# Fitting a minibinder to a phage head-tail connector protein

The target is a phage gp6-like head-tail connector protein from Bacillota, or possibly one domain of it: MTLEELKNYLRVDGTEEDALLGSIQIAAEKYLENAGIAKDYTNDLYSIAVKLLVTHWYENRNAVVVGSISKNMEFSLSSIMAQLKYCGGDII

The starting design is a 66-residue minibinder: LSRITFRAIADYIYRNVGEEPWRAVMNARSDREILDVVRRIRREYALTPSQRNILAVFIPMIRNAL

The binder meets the site with two helices. Helix 1 lies across target Y9, L52, T55 and H56, with binder R3 and R7 forming salt bridges to target E59, and binder D11 forming one to target K51. Helix 4 covers target D44, L45, I48, F75, S76, I80 and I91.

Every structure and binding outcome here is a computer prediction, not a measurement. Each mutant is compared with the working design, the best sequence up to that point, and all substitutions are in the binder.

## Helix 1, helix 4 and the target's tail

For binding to the target, A8->L/Y12->W/V17->I is predicted to be very harmful. A8 originally makes a backbone hydrogen bond to target Y9, Y12 rests on target D44, and V17 has no lasting contact. The mutant cannot be placed reliably. Extra bulk at 8 or 12 may crowd the interface, though neither is tested alone.

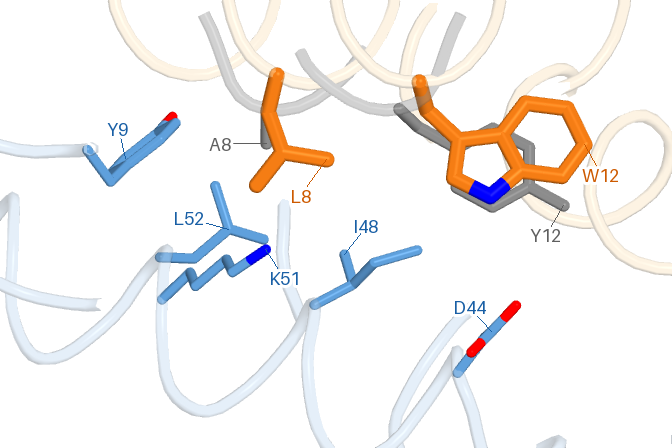
A8->L/Y12->W near target Y9, D44 and I48, with old side chains in gray, new ones in orange and target residues in blue. These views use one predicted model apiece and draw its polar contacts as dashes; the description keeps to bonds found in a majority of the models.

Modelling R7->Y/M61->L suggests much poorer binding, with no dependable complex. R7 leans on target Y9, hydrogen-bonds to its backbone and pairs with target E59, a salt bridge tyrosine cannot make. Leucine also replaces the flexible methionine lying on target S76 and I80 with a shorter, forked side chain.

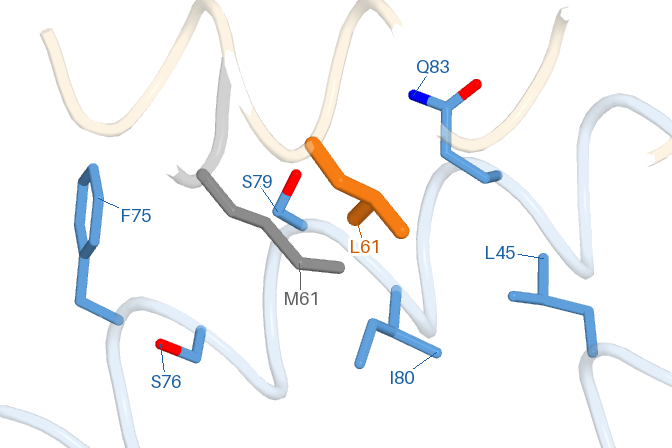
M61->L beside target F75, S76 and I80.

Against the working design, E20->D/N53->R has the advantage in predicted binding. Position 20 stays clear of the target either way. R53 keeps the asparagine's contact with target I91, including the backbone hydrogen bond, and reaches on to target I92. That longer reach along the target's tail is a plausible source of the gain. Both substitutions are carried forward.

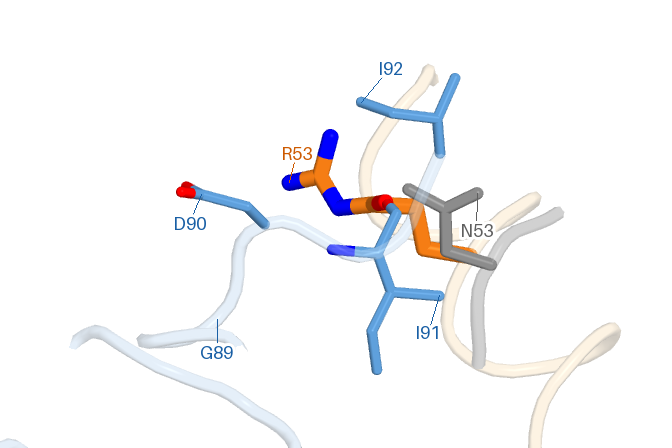
N53->R beside target D90, I91 and I92.

With R7->I/Y12->H, the modelled complex weakens sharply, and its arrangement becomes uncertain. In the working design, R7 hydrogen-bonds to the backbone of target Y9 and L10 and pairs with target E59. An isoleucine side chain can do neither, while histidine offers target D44 a smaller ring than tyrosine does.

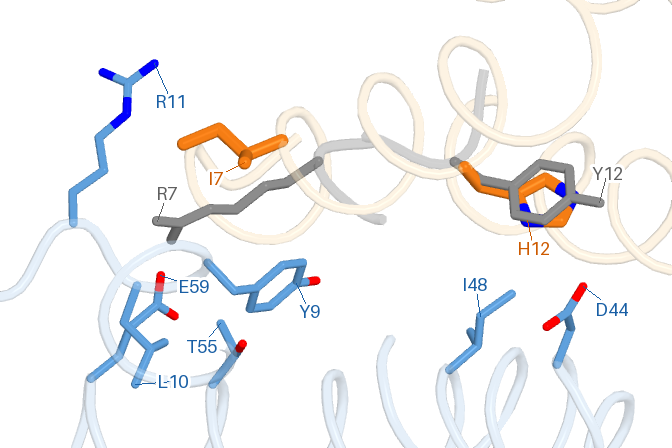
R7->I/Y12->H with target Y9, L10, D44 and E59.

D11->L/R53->Q is expected to do serious harm to binding, and the mutant finds no convincing position. Leucine removes the charge that pairs D11 with target K51, and glutamine is shorter than the arginine spanning target I91 and I92. Since a neutral asparagine served at 53 in the starting design, the lost salt bridge is the likelier problem.

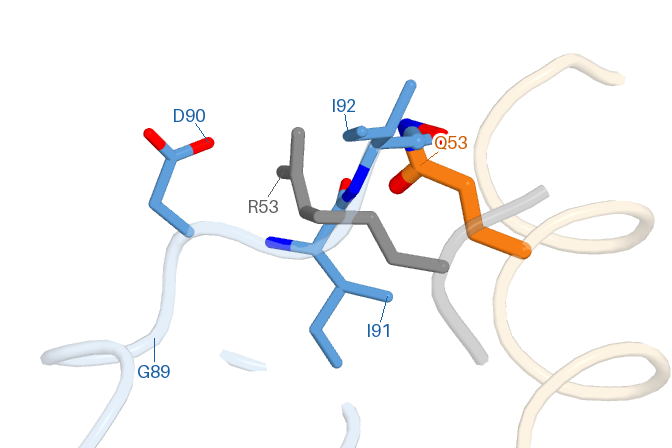
R53->Q next to target I91 and I92.

The prediction for Y12->W/R53->F/V57->A points to far poorer binding, again without a trustworthy structure. Tryptophan enlarges the ring against target D44, phenylalanine has no side-chain donor for the backbone of target I91, and alanine trims a valine that touched target L45 and I91. Any of these could contribute.

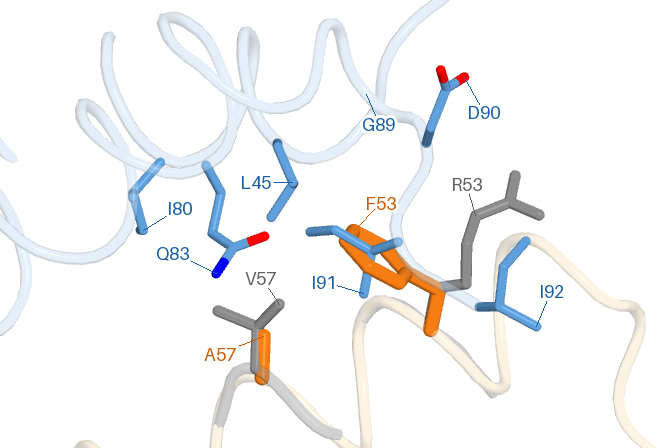
R53->F/V57->A laid onto the earlier design's pose, near target L45, I80 and I91.

## The patch around target I48 and L52

Between A8->P/D11->E and the working design, predicted binding favors the working design. Proline sits more firmly on target I48 and L52 than alanine does, but the longer glutamate only grazes target Y9 and K51, losing the salt bridge.

Elsewhere, binder V57 gains target S79 and I80, and binder P60 gains target S79. Meanwhile the R7 bridge to target E59 disappears, I4 leaves target H56, and M61 leaves target S76. The binder seems to shift, perhaps because proline distorts helix 1, trading charge pairs for less useful contacts.

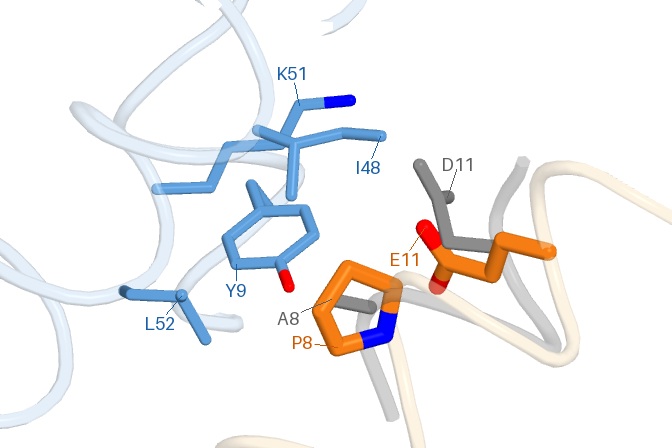
A8->P/D11->E among target Y9, I48, K51 and L52.

After I4->A/I54->V, the computed complex holds about as well as before. Of target L52, T55 and H56, position 4 retains only T55, and position 54 keeps target L45 but lets go of D44. Binder R7 also loses its hydrogen bond to target Y9, while V57 picks up target I80. Smaller side chains appear tolerable at both positions, but the working design stays as it is.

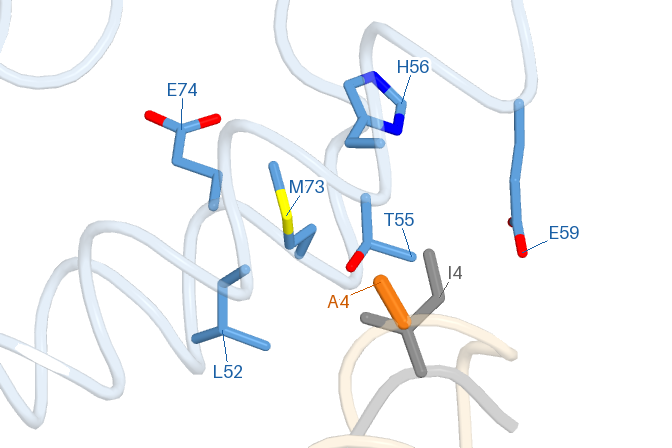
I4->A facing target L52, T55 and H56.

For binding, D11->M/I54->P is predicted to be severely damaging, leaving no reliable complex to inspect. Methionine cannot replace the aspartate's salt bridge with target K51. Proline, which lacks the backbone NH a helix relies on, may also disturb helix 4 where I54 met target D44 and L45.

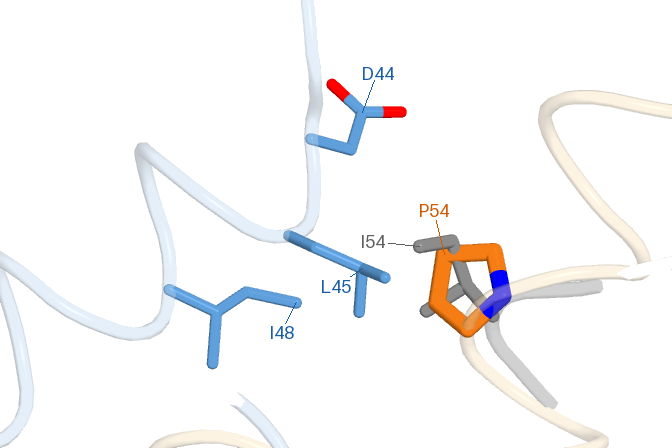
I54->P laid onto the earlier design's pose, beside target D44, L45 and I48.

## Helix 4 along target F75 to Q83

Modelling P60->K/M61->I suggests better binding. P60 only brushes target F75, whereas lysine settles against it, presumably using the hydrocarbon part of its side chain. I61 keeps the methionine's contacts with target S76 and I80 and adds S79, although binder V57 loses target L45. Removing a proline may also steady helix 4. The credit cannot be divided, and both substitutions join the working design.

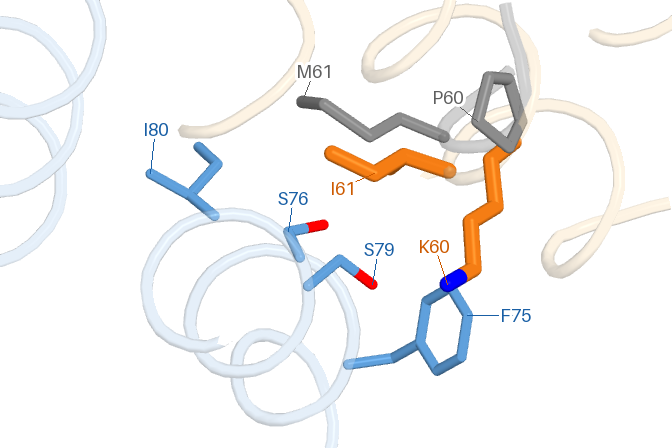
P60->K/M61->I against target F75, S76, S79 and I80.

V57->L/N64->Q versus the working design is roughly a tie in predicted binding. Position 57 moves from target Q83 to the hydrophobic L45 and I80, and Q64 touches target F75 as the asparagine did. However, binder K60 loses target F75 and I61 loses target I80, so the gains and losses may cancel. Neither substitution is kept.

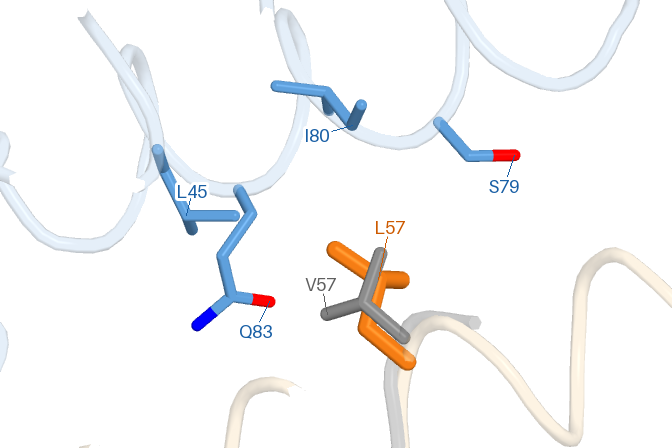
V57->L among target L45, I80 and Q83.

Owing to A8->G/N64->T, the predicted complex weakens greatly. Glycine gives up the alanine's faint contact with target I48, still skimming Y9 and L52. T64 stays on target F75, but binder K60 comes away from it. These changes look small for such a drop. Glycine and threonine are both relatively poor helix formers, which may matter more.

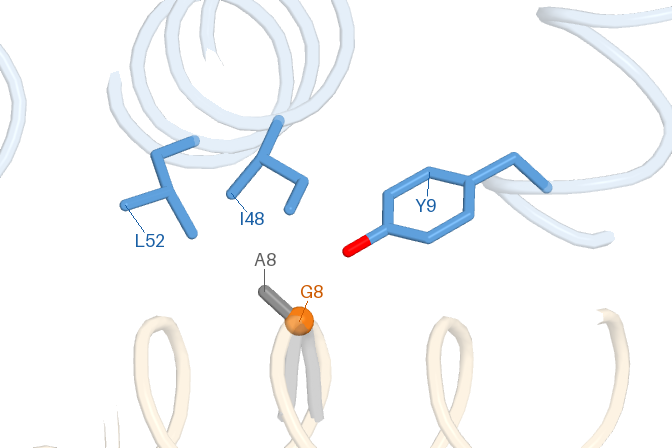
A8->G near target Y9, I48 and L52.

R3->N/R53->L/V57->R is computed to be very harmful to binding, with no credible placement on the target. Asparagine removes the R3 salt bridge to target E59. Arginine puts a long, charged side chain where V57 touched target Q83, close to hydrophobic surface. R53 has no persistent contact in the current working design, so its replacement is harder to interpret.

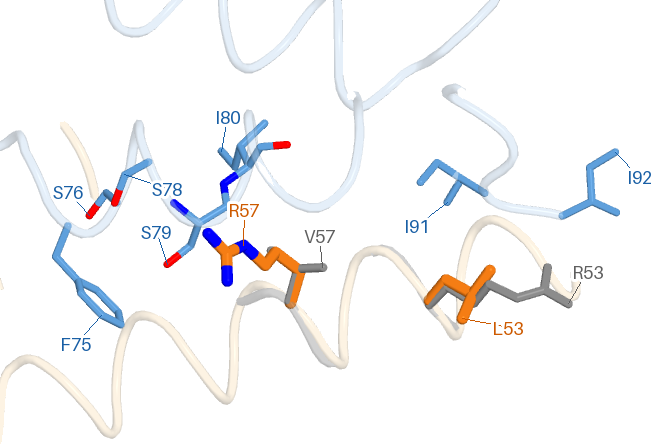
R53->L/V57->R laid onto the earlier design's pose, near target S79, I80 and I91.

The prediction for Y12->L/V57->L/N64->G indicates much poorer binding and an unresolved interface. Leucine replaces the ring that covers target D44 and I48, and glycine removes the side chain resting on target F75. Leucine at 57, in place of the valine on target Q83, was tolerated in an earlier mutant, so suspicion falls mainly on 12 and 64.

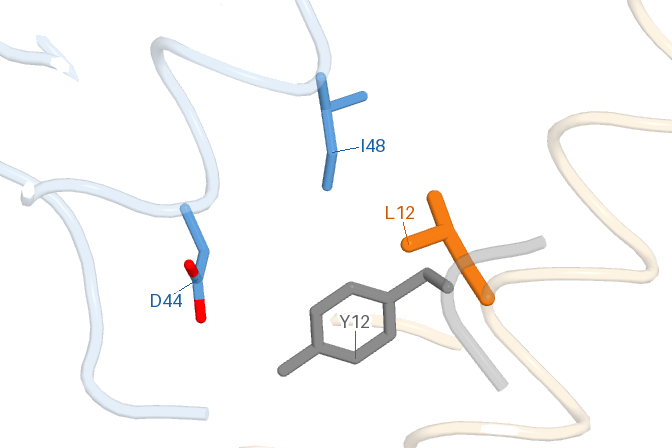
Y12->L beside target D44 and I48.

## The rim and center of the interface

Set against I4->L/P49->L, the working design has a large advantage in predicted binding. L4 keeps target T55 and H56 but loses L52, and position 49 makes no regular contact before or after. The contacts do not explain this result, since the mutant with alanine at 4 also lost target L52 and held up.

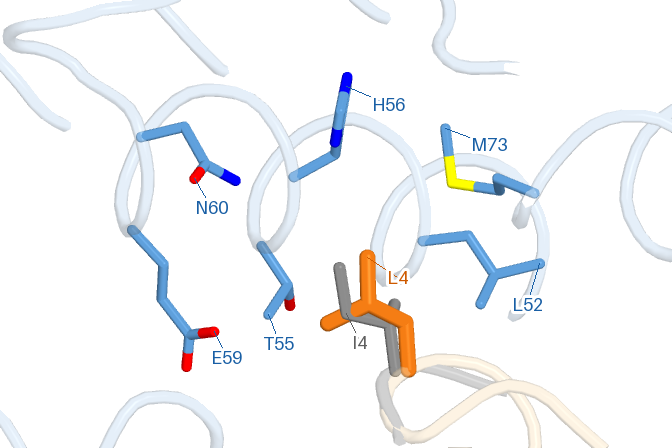
I4->L facing target L52, T55 and H56.

With S50->V/R53->D, the modelled complex weakens. Neither original residue holds a steady contact here, whereas V50 grazes target D44 and I91, and D53 rests on I91. The added contact evidently does not pay. One possibility is that aspartate is unwelcome near target D90 and the chain's negatively charged end.

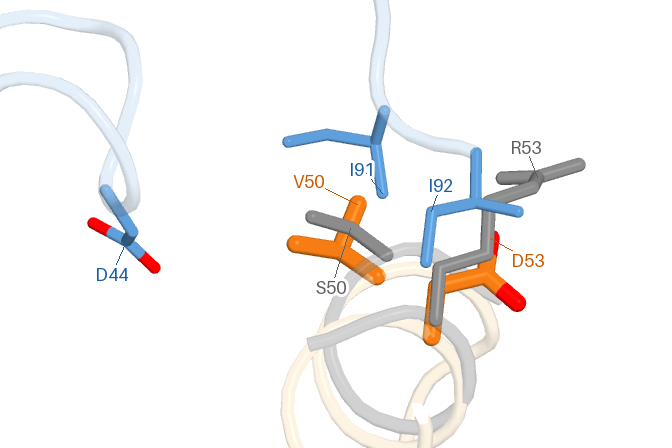
S50->V/R53->D near target D44, I91 and I92.

For binding, R3->Q/N16->Y/I61->L is predicted to be highly detrimental. Q3 loses the salt bridge to target E59 and makes no steady contact, while Y16 merely brushes target D44, as the asparagine did. L61 keeps target S76 and I80 but exchanges S79 for F75, which binder K60 loses.

Binder Y12 gains a hydrogen bond to target D44 and leaves I48, while binder I54 and V57 pick up target I48 and L45, respectively. These gains do not compensate. The missing bridge and the leucine at 61 are both plausible causes.

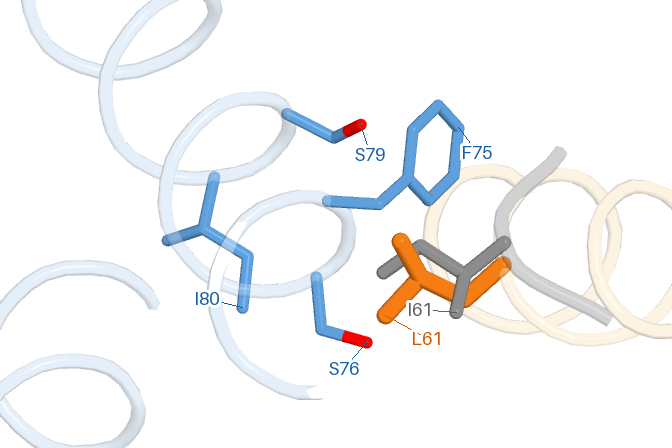
I61->L against target F75, S76, S79 and I80.

Modelling S2->R/F58->Y/I61->K suggests far poorer binding, with no well-defined complex. Arginine replaces a small residue that just reaches target N72. Tyrosine adds a hydroxyl to the ring lying on target I48, and lysine brings charge to the spot where I61 meets target S76, S79 and I80. Burying either polar group without a partner would probably be costly.

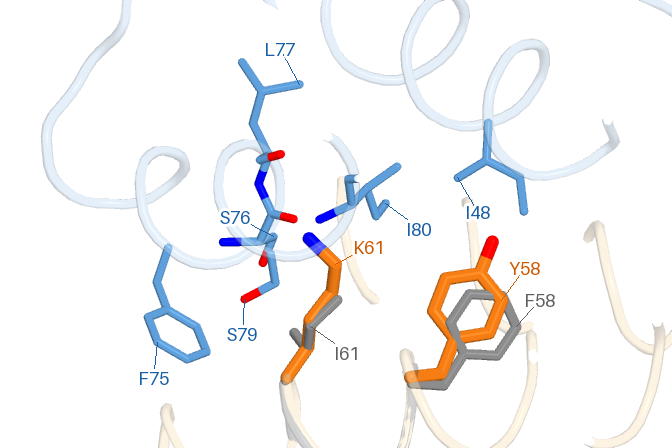
F58->Y/I61->K laid onto the earlier design's pose, near target I48, S76 and I80.

T5->V/P49->K/V57->L has the advantage over the working design in predicted binding. Valine gives up the threonine's hydrogen bond to target S76, but stays against it and adds target M73. Nearby, binder S2 settles onto target N72 and M73, making a backbone hydrogen bond to N72. K49 stays clear of the target, like the proline before it. L57 moves from target Q83 to I80, while binder I61 loses target S79 and I80.

Because the earlier mutant with L57 and Q64 only tied, the closer fit around target M73 is an appealing explanation, though it is not isolated. All three substitutions are kept.

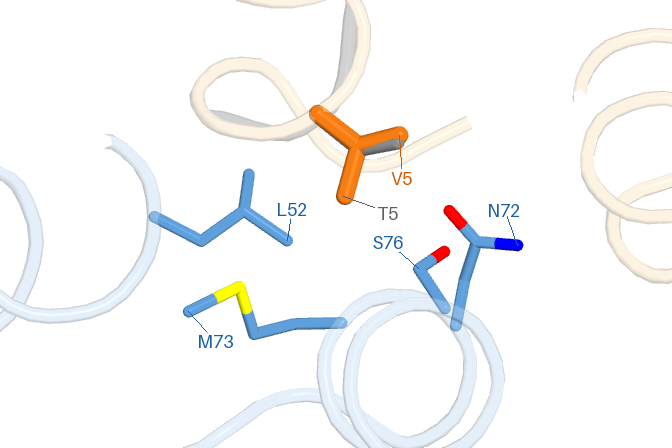
T5->V beside target N72, M73 and S76.

## What this target wants from a binder

That mutant is the best design overall. It carries T5->V/E20->D/P49->K/N53->R/V57->L/P60->K/M61->I, has a confidently modelled interface, and is predicted to bind far better than the starting design.

Its sequence is: LSRIVFRAIADYIYRNVGEDPWRAVMNARSDREILDVVRRIRREYALTKSQRRILALFIKIIRNAL

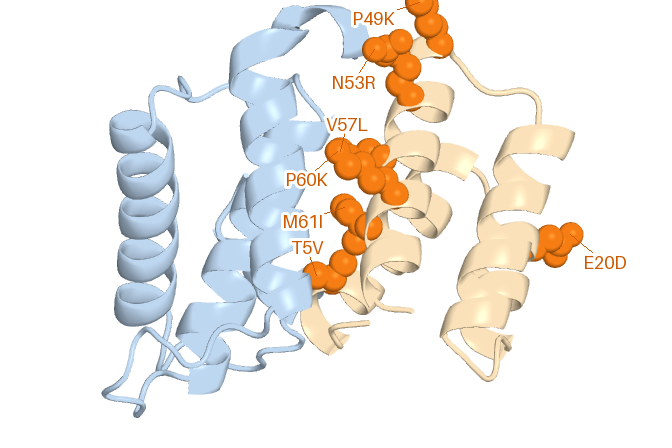
The whole final complex, with the target in pale blue, the binder in pale orange and side chains that differ from the start as orange spheres.

On helix 1, the predictions favor matched charges: arginines at 3 and 7 for target E59, and aspartate at 11 for target K51. They also favor alanine at 8 beside target Y9 and tyrosine at 12 over target D44 and I48. Every mutant altering one of these positions fares worse, though always with other substitutions present. Hydrophobic I4 and V5 suit the surface around target L52 and M73, and position 4 also tolerates alanine.

On helix 4, the predictions favor hydrophobic side chains in the middle: isoleucine or valine at 54 for target L45, leucine or valine at 57 near target I80, phenylalanine at 58 for target I48, and isoleucine at 61 by target F75 and S76. Longer or polar residues suit the edges, with arginine at 53 by target I91, and lysine at 60 and asparagine or glutamine at 64 on target F75.

The same predictions argue against removing the salt bridges, introducing glycine or proline into the contact helices, placing charge at 57 or 61, or using aspartate at 53. Even conservative swaps need care, since every mutant with leucine at 4 or 61 has much poorer predicted binding.